Interviewer: The target is the CRISPR type III-B/RAMP module-associated protein Cmr5, from an unclassified Paenibacillus.

Target sequence: MNSLEQQYAVKVLSCMNEVLNNEEKFMVDYGRLCHKFPYMVLTNGLRLTVAFYQGKGKKDKAYSIFIKDLGEVLDLTAWNEMMNKGVGPADYRMLTMRSLKAAAWFKRYAQTILQVDSDDDSTISTPELKDLQAPRATDGGA

Starting minibinder: SAVLEVLQIIASDLNDLDAVRKVADLMKKNPDDFSKDLRRKILKMIKDRLDRKDFKDNKEKAYEILREIRKDIDSE

The two are predicted to dock like this:
């Protein structure tokens, strides 16, 4: 019997195999979006995160392909139908949980398969702590 | 499950010959769990890892394991 987690892991592997066929810039961009997605869901909720990725995806292929790939892993016909009207609170919470479970595999594979590290998102050990450090000149003391 | 175990190895620690052997062994011992298509995807992931310079063991033996996996797939 295939667990839901196994199904996600297998489908995400397929996504990663396809990403590896792309040029390095796309692969790095896609991998960074894998790391950002769960953080954004946890801070802003699923609806706003998906809308943000779809909006950015109009001009940035990595955003559009990532959000399409996630939808396919989740067996969604269309994000908009699942996110808008007719979705009750319990269904929305379940979709959010499913999205985070699938996104965890995207993040793990981005790290190990694509070898794309988080932009110190995982090293945001404490975002407030990082914000409290005095900012230094990021371009060498300009 | 054996599939999850393999995918977890691929997702976390595929840097030495023992990891490659473990993946191959799990696939061989659990043939009903690993469809032909899934084994091809796993093979591609391992090959891509071996093509990178940070693999810490004897790459040639690891490539031999991949060739045997490929041979088994092609004979089905």
């Amino acid at each position: 019997m295939n667990s839901l987690e196994q199904q996600y892991a297998v489908k995400v592997l397929s996504c990663m195999n396809e990403v590896l066929n792309n040029e390095e810039k796309f692969m790095v961009d896609y991998g960074r979006l894998c790391h950002k997605f769960p953080y954004m869901v946890l801070t802003n909720g699923l609806r706003l995160t998906v809308a943000f990725y779809q909006g950015k995806g109009k001009k940035d292929k990595a955003y559009s392909i990532f959000i399409k790939d996630l939808g396919e892993v989740l067996d969604l016909t269309a994000w908009n139908e699942m996110m808008n009207k007719g979705v009750g609170p319990a269904d929305y919470r379940m979709l959010t949980m499913r999205s985070l479970k699938a996104a965890a595999w995207f993040k793990r594979y981005a790290q190990t398969i694509l070898q794309v590290d988080s932009d110190d998102d995982s090293t945001i050990s404490t975002p407030e702590l990082k914000d409290l450090q005095a900012p230094r000149a990021t371009d060498g003391g300009a | 499950s054996a599939v999850l175990e393999v995918l977890q190895i691929i997702a976390s620690d595929l840097n030495d010959l023992d990891a490659v052997r473990k993946v191959a062994d799990l696939m061989k011992k659990n043939p009903d769990d690993f469809s032909k298509d899934l084994r091809r995807k796993i093979l591609k992931m391992i090959k891509d890892r071996l093509d990178r310079k940070d693999f810490k063991d004897n790459k040639e033996k690891a490539y031999e394991i991949l060739r045997e996996i490929r041979k088994d797939i092609d004979s089905e």

Designer: Every structure and binding outcome here is computed, and none is measured.

Interviewer: The first round changes the binder with M45A and R52N, both in helix 3. What happens?

Designer: The variant is neither a better nor a poorer predicted binder, so the start remains the baseline. The start has no reliable docked position to compare with. In the variant, A45 only grazes target L13 and N17, and N52 makes no consistent contact.

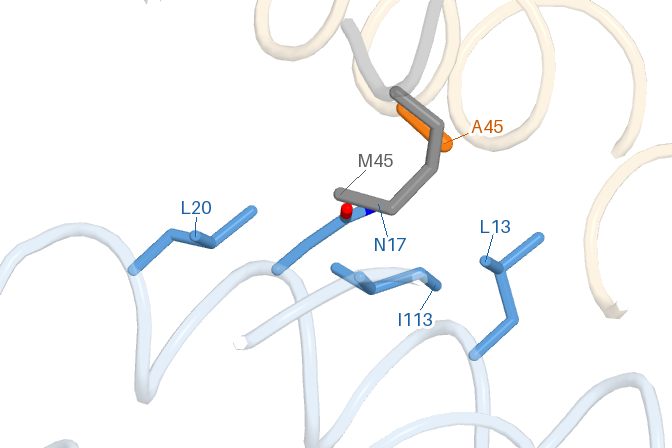
M45A near target L13, N17, L20 and I113, with the old side chain gray, the new one orange and target residues blue. Here and below, any dashes link polar atoms that lie close in one sampled model; the text follows the consensus of the predictions, so the two can differ.

Interviewer: What about L4M with L7S, in helix 1?

Designer: That is a poorer predicted binder, and both changes are dropped. Serine removes hydrophobic bulk, but neither design docks convincingly, so contacts cannot explain the loss.

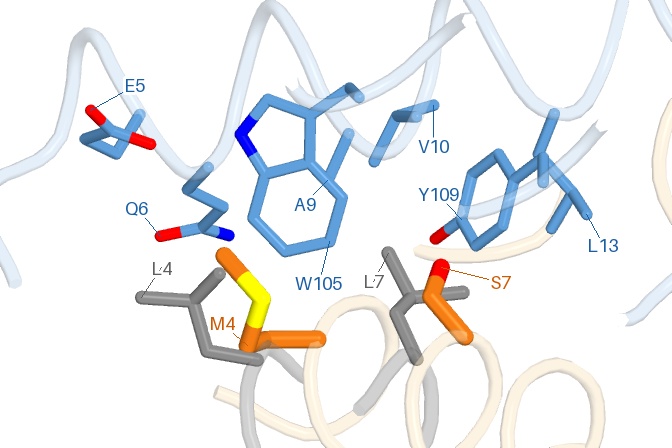
L4M and L7S with target E5, Q6, A9, V10, L13, W105 and Y109.

Interviewer: And R49L, in helix 3?

Designer: It gives a better predicted binder and becomes the baseline. The design now settles into a defined position, with L49 against target I113. Leucine probably suits that hydrophobic neighbor better than a long, charged arginine does.

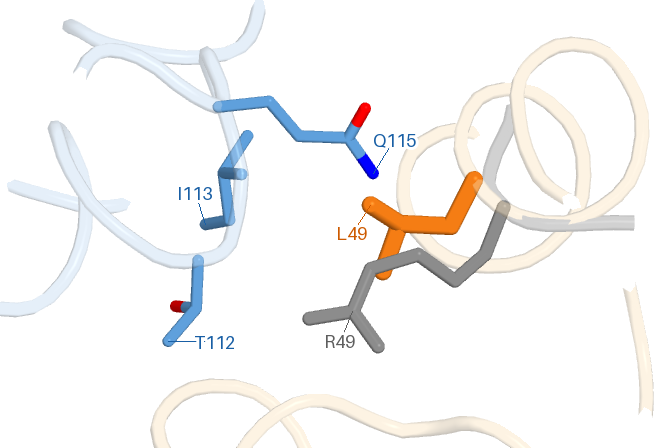
R49L beside target T112, I113 and Q115.

Interviewer: How does K44Q fare, on the same helix?

Designer: It makes a poorer predicted binder, so lysine stays. K44 rests against target N17, whereas Q44 holds no lasting contact. The shorter, neutral side chain may lack the reach.

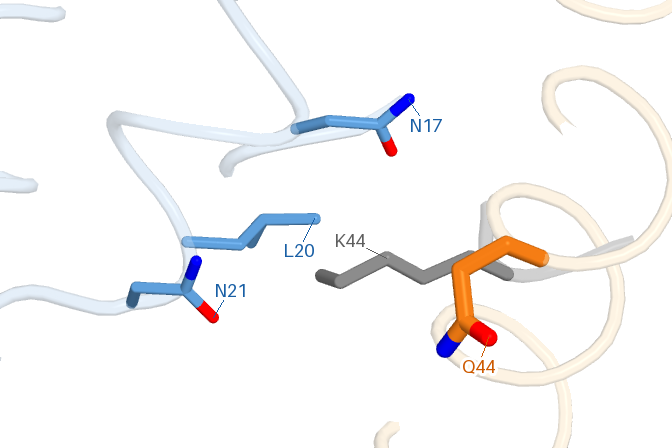
K44Q near target N17, L20 and N21.

Interviewer: Suppose K44Q comes together with L7M?

Designer: The pair is a much poorer predicted binder and is discarded. In the baseline, L7 nestles among target A9, V10, L13 and W105, and K44 meets N17. The variant loses any dependable placement. It does worse than K44Q alone, which suggests that methionine adds to the damage.

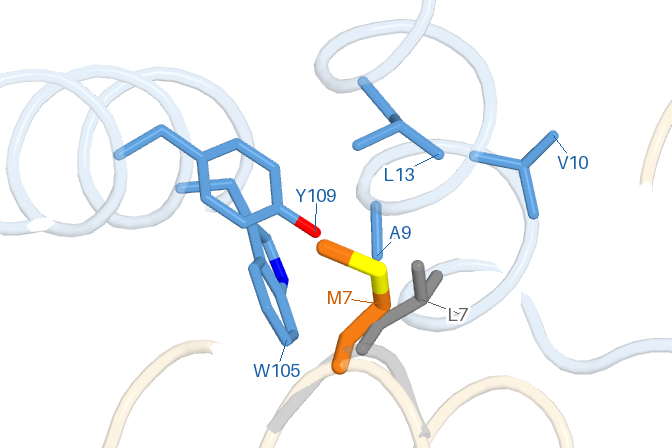
L7M, overlaid on the earlier design's pose, with target A9, V10, L13, W105 and Y109.

Interviewer: Then what does L7M do alone?

Designer: It too is a much poorer predicted binder, and is not kept. With leucine gone from that hydrophobic patch, the docking becomes uncertain. Methionine is also nonpolar, but it is unbranched and more flexible, and may hold the patch less firmly in this sequence.

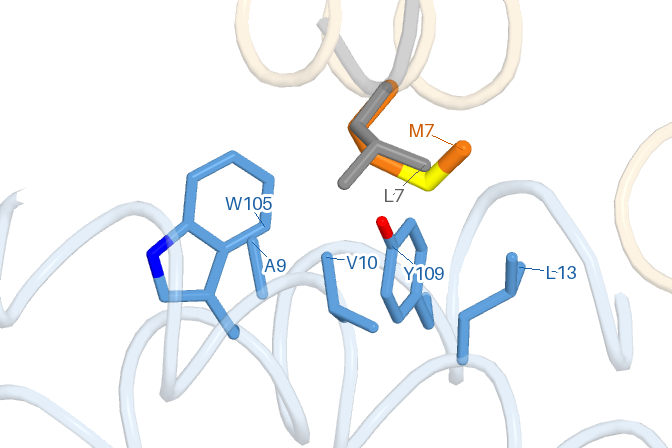
L7M alone, superimposed on the earlier pose, among target A9, V10, L13, W105 and Y109.

Interviewer: What comes of L38F with K41R, in helix 3?

Designer: A far poorer predicted binder, so the baseline stands. L38 sits against target V10. K41 leans on and hydrogen-bonds to target S14, and has a backbone hydrogen bond with N17. The variant finds no reliable position. Both replacements are bulkier and might crowd the target helix, but their effects cannot be separated.

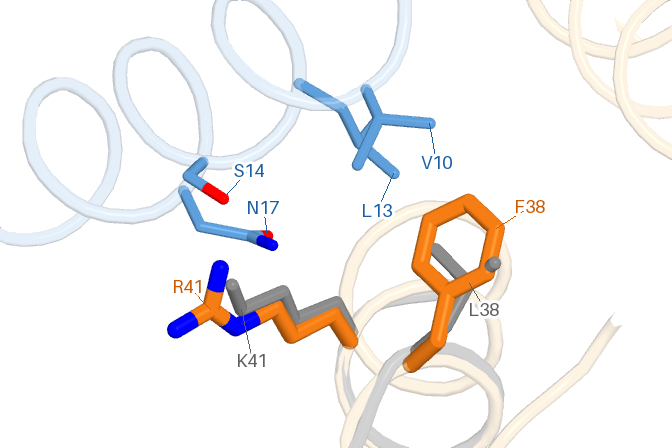
L38F and K41R, placed on the earlier pose, with target V10, L13, S14 and N17.

Interviewer: Next is L4D in helix 1, with K53N in a loop.

Designer: This is a much poorer predicted binder, and neither change survives. L4 lies against target E5, Q6 and W105, while K53 just brushes Q115. The variant no longer docks convincingly. Aspartate might be repelled by the negative charge of E5, though K53N could also contribute.

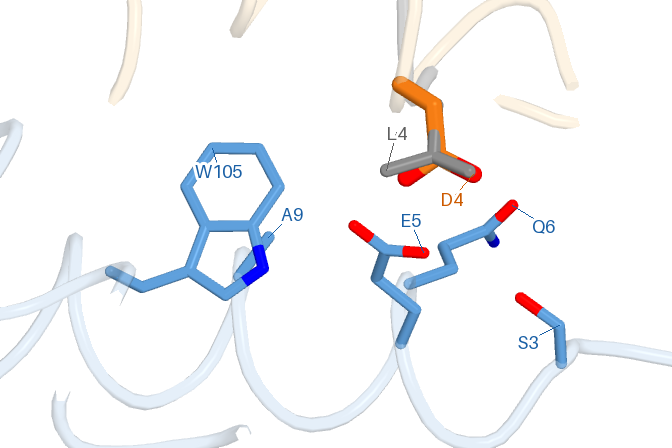
L4D, overlaid on the earlier pose, near target S3, E5, Q6, A9 and W105.

Interviewer: What about I42L, in helix 3?

Designer: The result is a far poorer predicted binder, so isoleucine stays. I42 hardly touches target L13, yet the leucine variant has no dependable placement. So light a contact does not explain this. Perhaps isoleucine's shape matters to the binder's own helix packing.

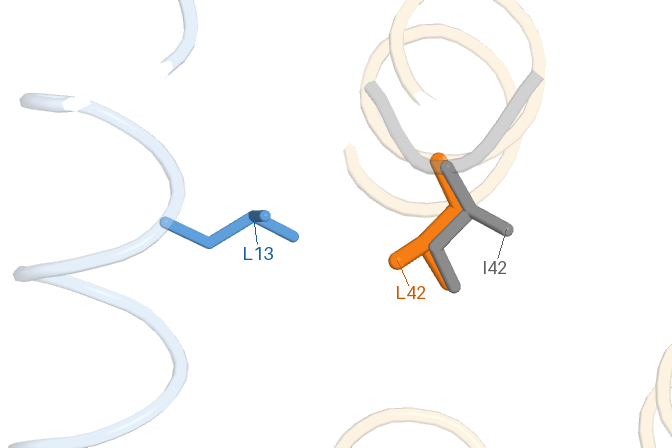
I42L next to target L13.

Interviewer: Now L7M is paired with Q8N, its neighbor in helix 1.

Designer: Together they make a better predicted binder, and both enter the baseline. M7 keeps leucine's contacts with target A9, V10, L13 and W105, and adds a backbone hydrogen bond with Y109. Where Q8 lay against target W105, N8 hydrogen-bonds to R108. Binder D48 also loosens its contact with target L20.

Since L7M alone does badly on the same baseline, Q8N makes the difference in this pairing, perhaps because its shorter amide anchors the helix at R108. Its effect without methionine is unknown.

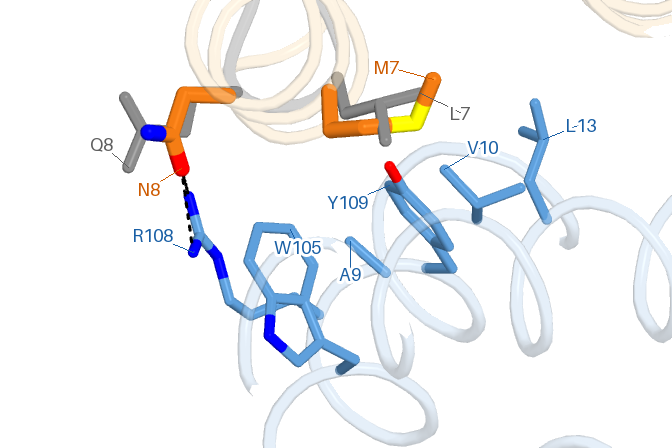
L7M and Q8N with target A9, V10, L13, W105, R108 and Y109.

Interviewer: How do K44H and R52F turn out, in helix 3?

Designer: They yield a much poorer predicted binder and are dropped. In this baseline, K44 only skims target N17 and N21, while R52 rests on M27 and hydrogen-bonds to the backbone of I113. The variant's placement is uncertain. Phenylalanine's side chain cannot make that bond, but histidine may share the blame.

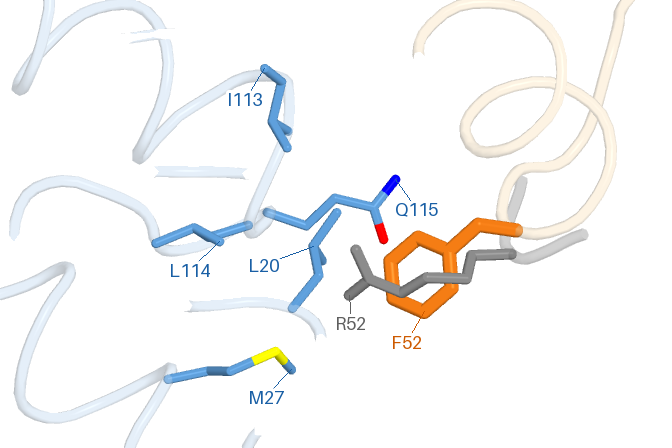
R52F near target L20, M27, I113, L114 and Q115.

Interviewer: And L49N?

Designer: Another far poorer predicted binder, so leucine remains. L49 presses against target I113, and with asparagine the design loses its defined position. Both charged arginine and polar asparagine fall short here, which points to a need for a hydrophobic side chain.

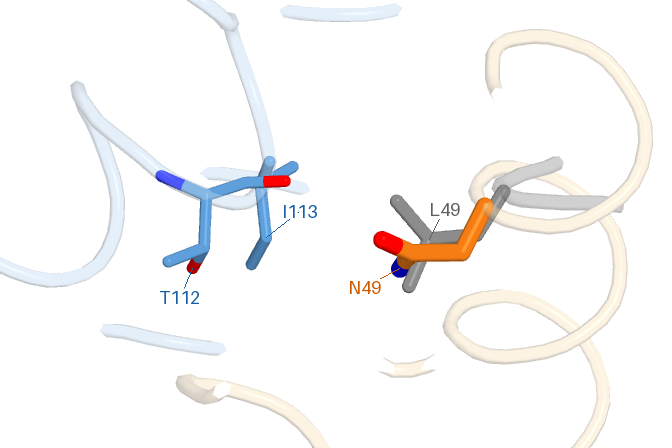
L49N, superimposed on the earlier pose, beside target T112 and I113.

Interviewer: What does D48S do, one position earlier?

Designer: It produces a much better predicted binder and is carried forward. Aspartate and serine both merely graze target L20, so that contact does not account for the gain. Elsewhere, binder L4 gains contact with target Q6 and K44 settles against N17, while M7 loses V10. Removing a negative charge beside hydrophobic L20 may let the helix sit more comfortably.

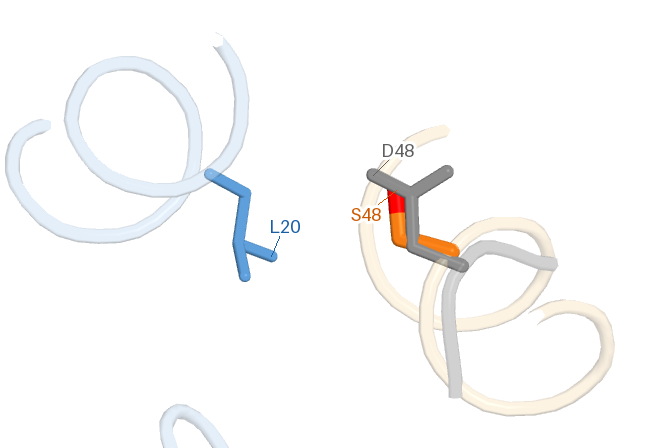
D48S beside target L20.

Interviewer: What happens with I42F and K44Q together?

Designer: That variant is a far poorer predicted binder, and the baseline holds. Beforehand, I42 brushes target L13 and K44 lies on N17. Afterwards, there is no convincing docked position. K44Q hurts alone in an earlier round, and position 42 fares badly even with leucine, so either change could be responsible.

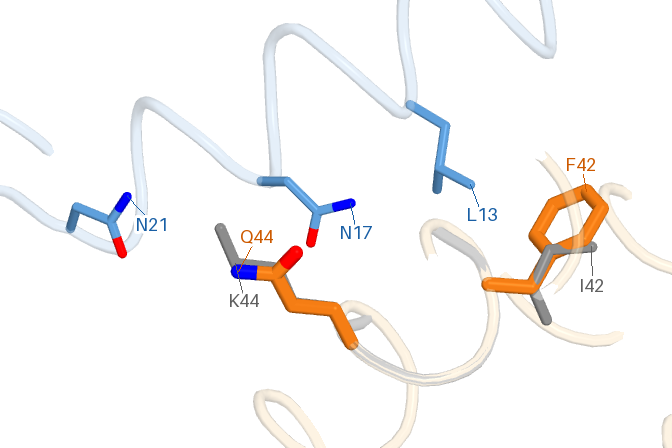
I42F and K44Q, placed on the earlier pose, with target L13, N17 and N21.

Interviewer: How about L4S, in helix 1?

Designer: It is about as good a predicted binder as the baseline, and is not adopted. Leucine's packing against target E5, Q6 and W105 gives way to serine touching M1 and hydrogen-bonding to Q6.

Nearby contacts shift too. Binder M7 gains target V10 and a backbone hydrogen bond with Y109, but loses W105. Binder I10 trades target L13 for Y109, and N8 loses its bond to R108. The gains and losses seem to cancel, so position 4 need not be hydrophobic.

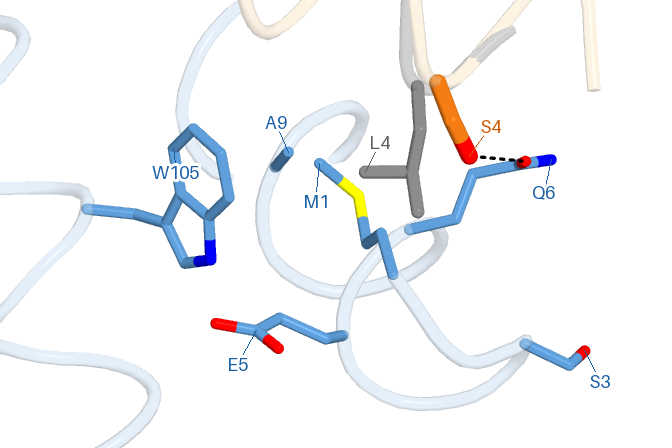
L4S with target M1, S3, E5, Q6, A9 and W105.

Interviewer: And R52Q, in helix 3?

Designer: A much poorer predicted binder results, so arginine stays. R52 lies across target L20 and M27, whereas Q52 only grazes L20. Binder I10 picks up target Y109, which evidently does not compensate. Arginine's length probably lets it cover hydrophobic surface that glutamine cannot reach.

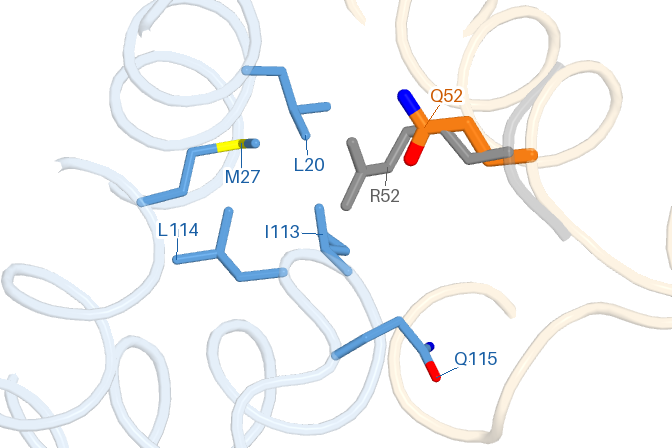
R52Q near target L20, M27, I113, L114 and Q115.

Interviewer: Which design is best overall?

Designer: The one carrying L7M, Q8N, D48S and R49L. It is a far better predicted binder than the start, and its interface is modelled with confidence.

Final sequence: SAVLEVMNIIASDLNDLDAVRKVADLMKKNPDDFSKDLRRKILKMIKSLLDRKDFKDNKEKAYEILREIRKDIDSE

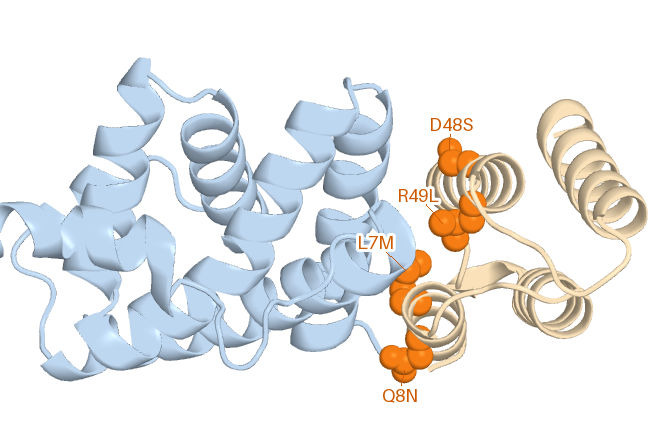
The whole final complex, with the target pale blue, the binder pale orange and side chains that differ from the start as orange spheres.

Interviewer: So what does this target want from a binder?

Designer: The predictions favor two binder helices covering a largely hydrophobic surface, with hydrogen bonds around it. On helix 1, M7 meets target A9, L13 and W105, I10 meets L13 and I113, and A11 meets Y109. Methionine at 7 is favored only alongside N8, which bonds to target R108. Position 4 accepts leucine or serine.

On helix 3, the predictions favor hydrophobic L49 against target I113, small neutral S48 beside L20, and long side chains at K44 and R52 to reach N17, L20 and M27. Binder M45 spans target L13, M16, N17, L20 and I113, though no round changes it alone. Binder L38 and K41 hold target V10 and S14, and I42 is best retained despite its light contact.

They disfavor a polar residue at 49, aspartate at 48, glutamine at 44 or 52, and leucine at 42. Extra bulk at 38 and 41 and a negative charge at 4 also look risky, though that evidence comes only from paired changes.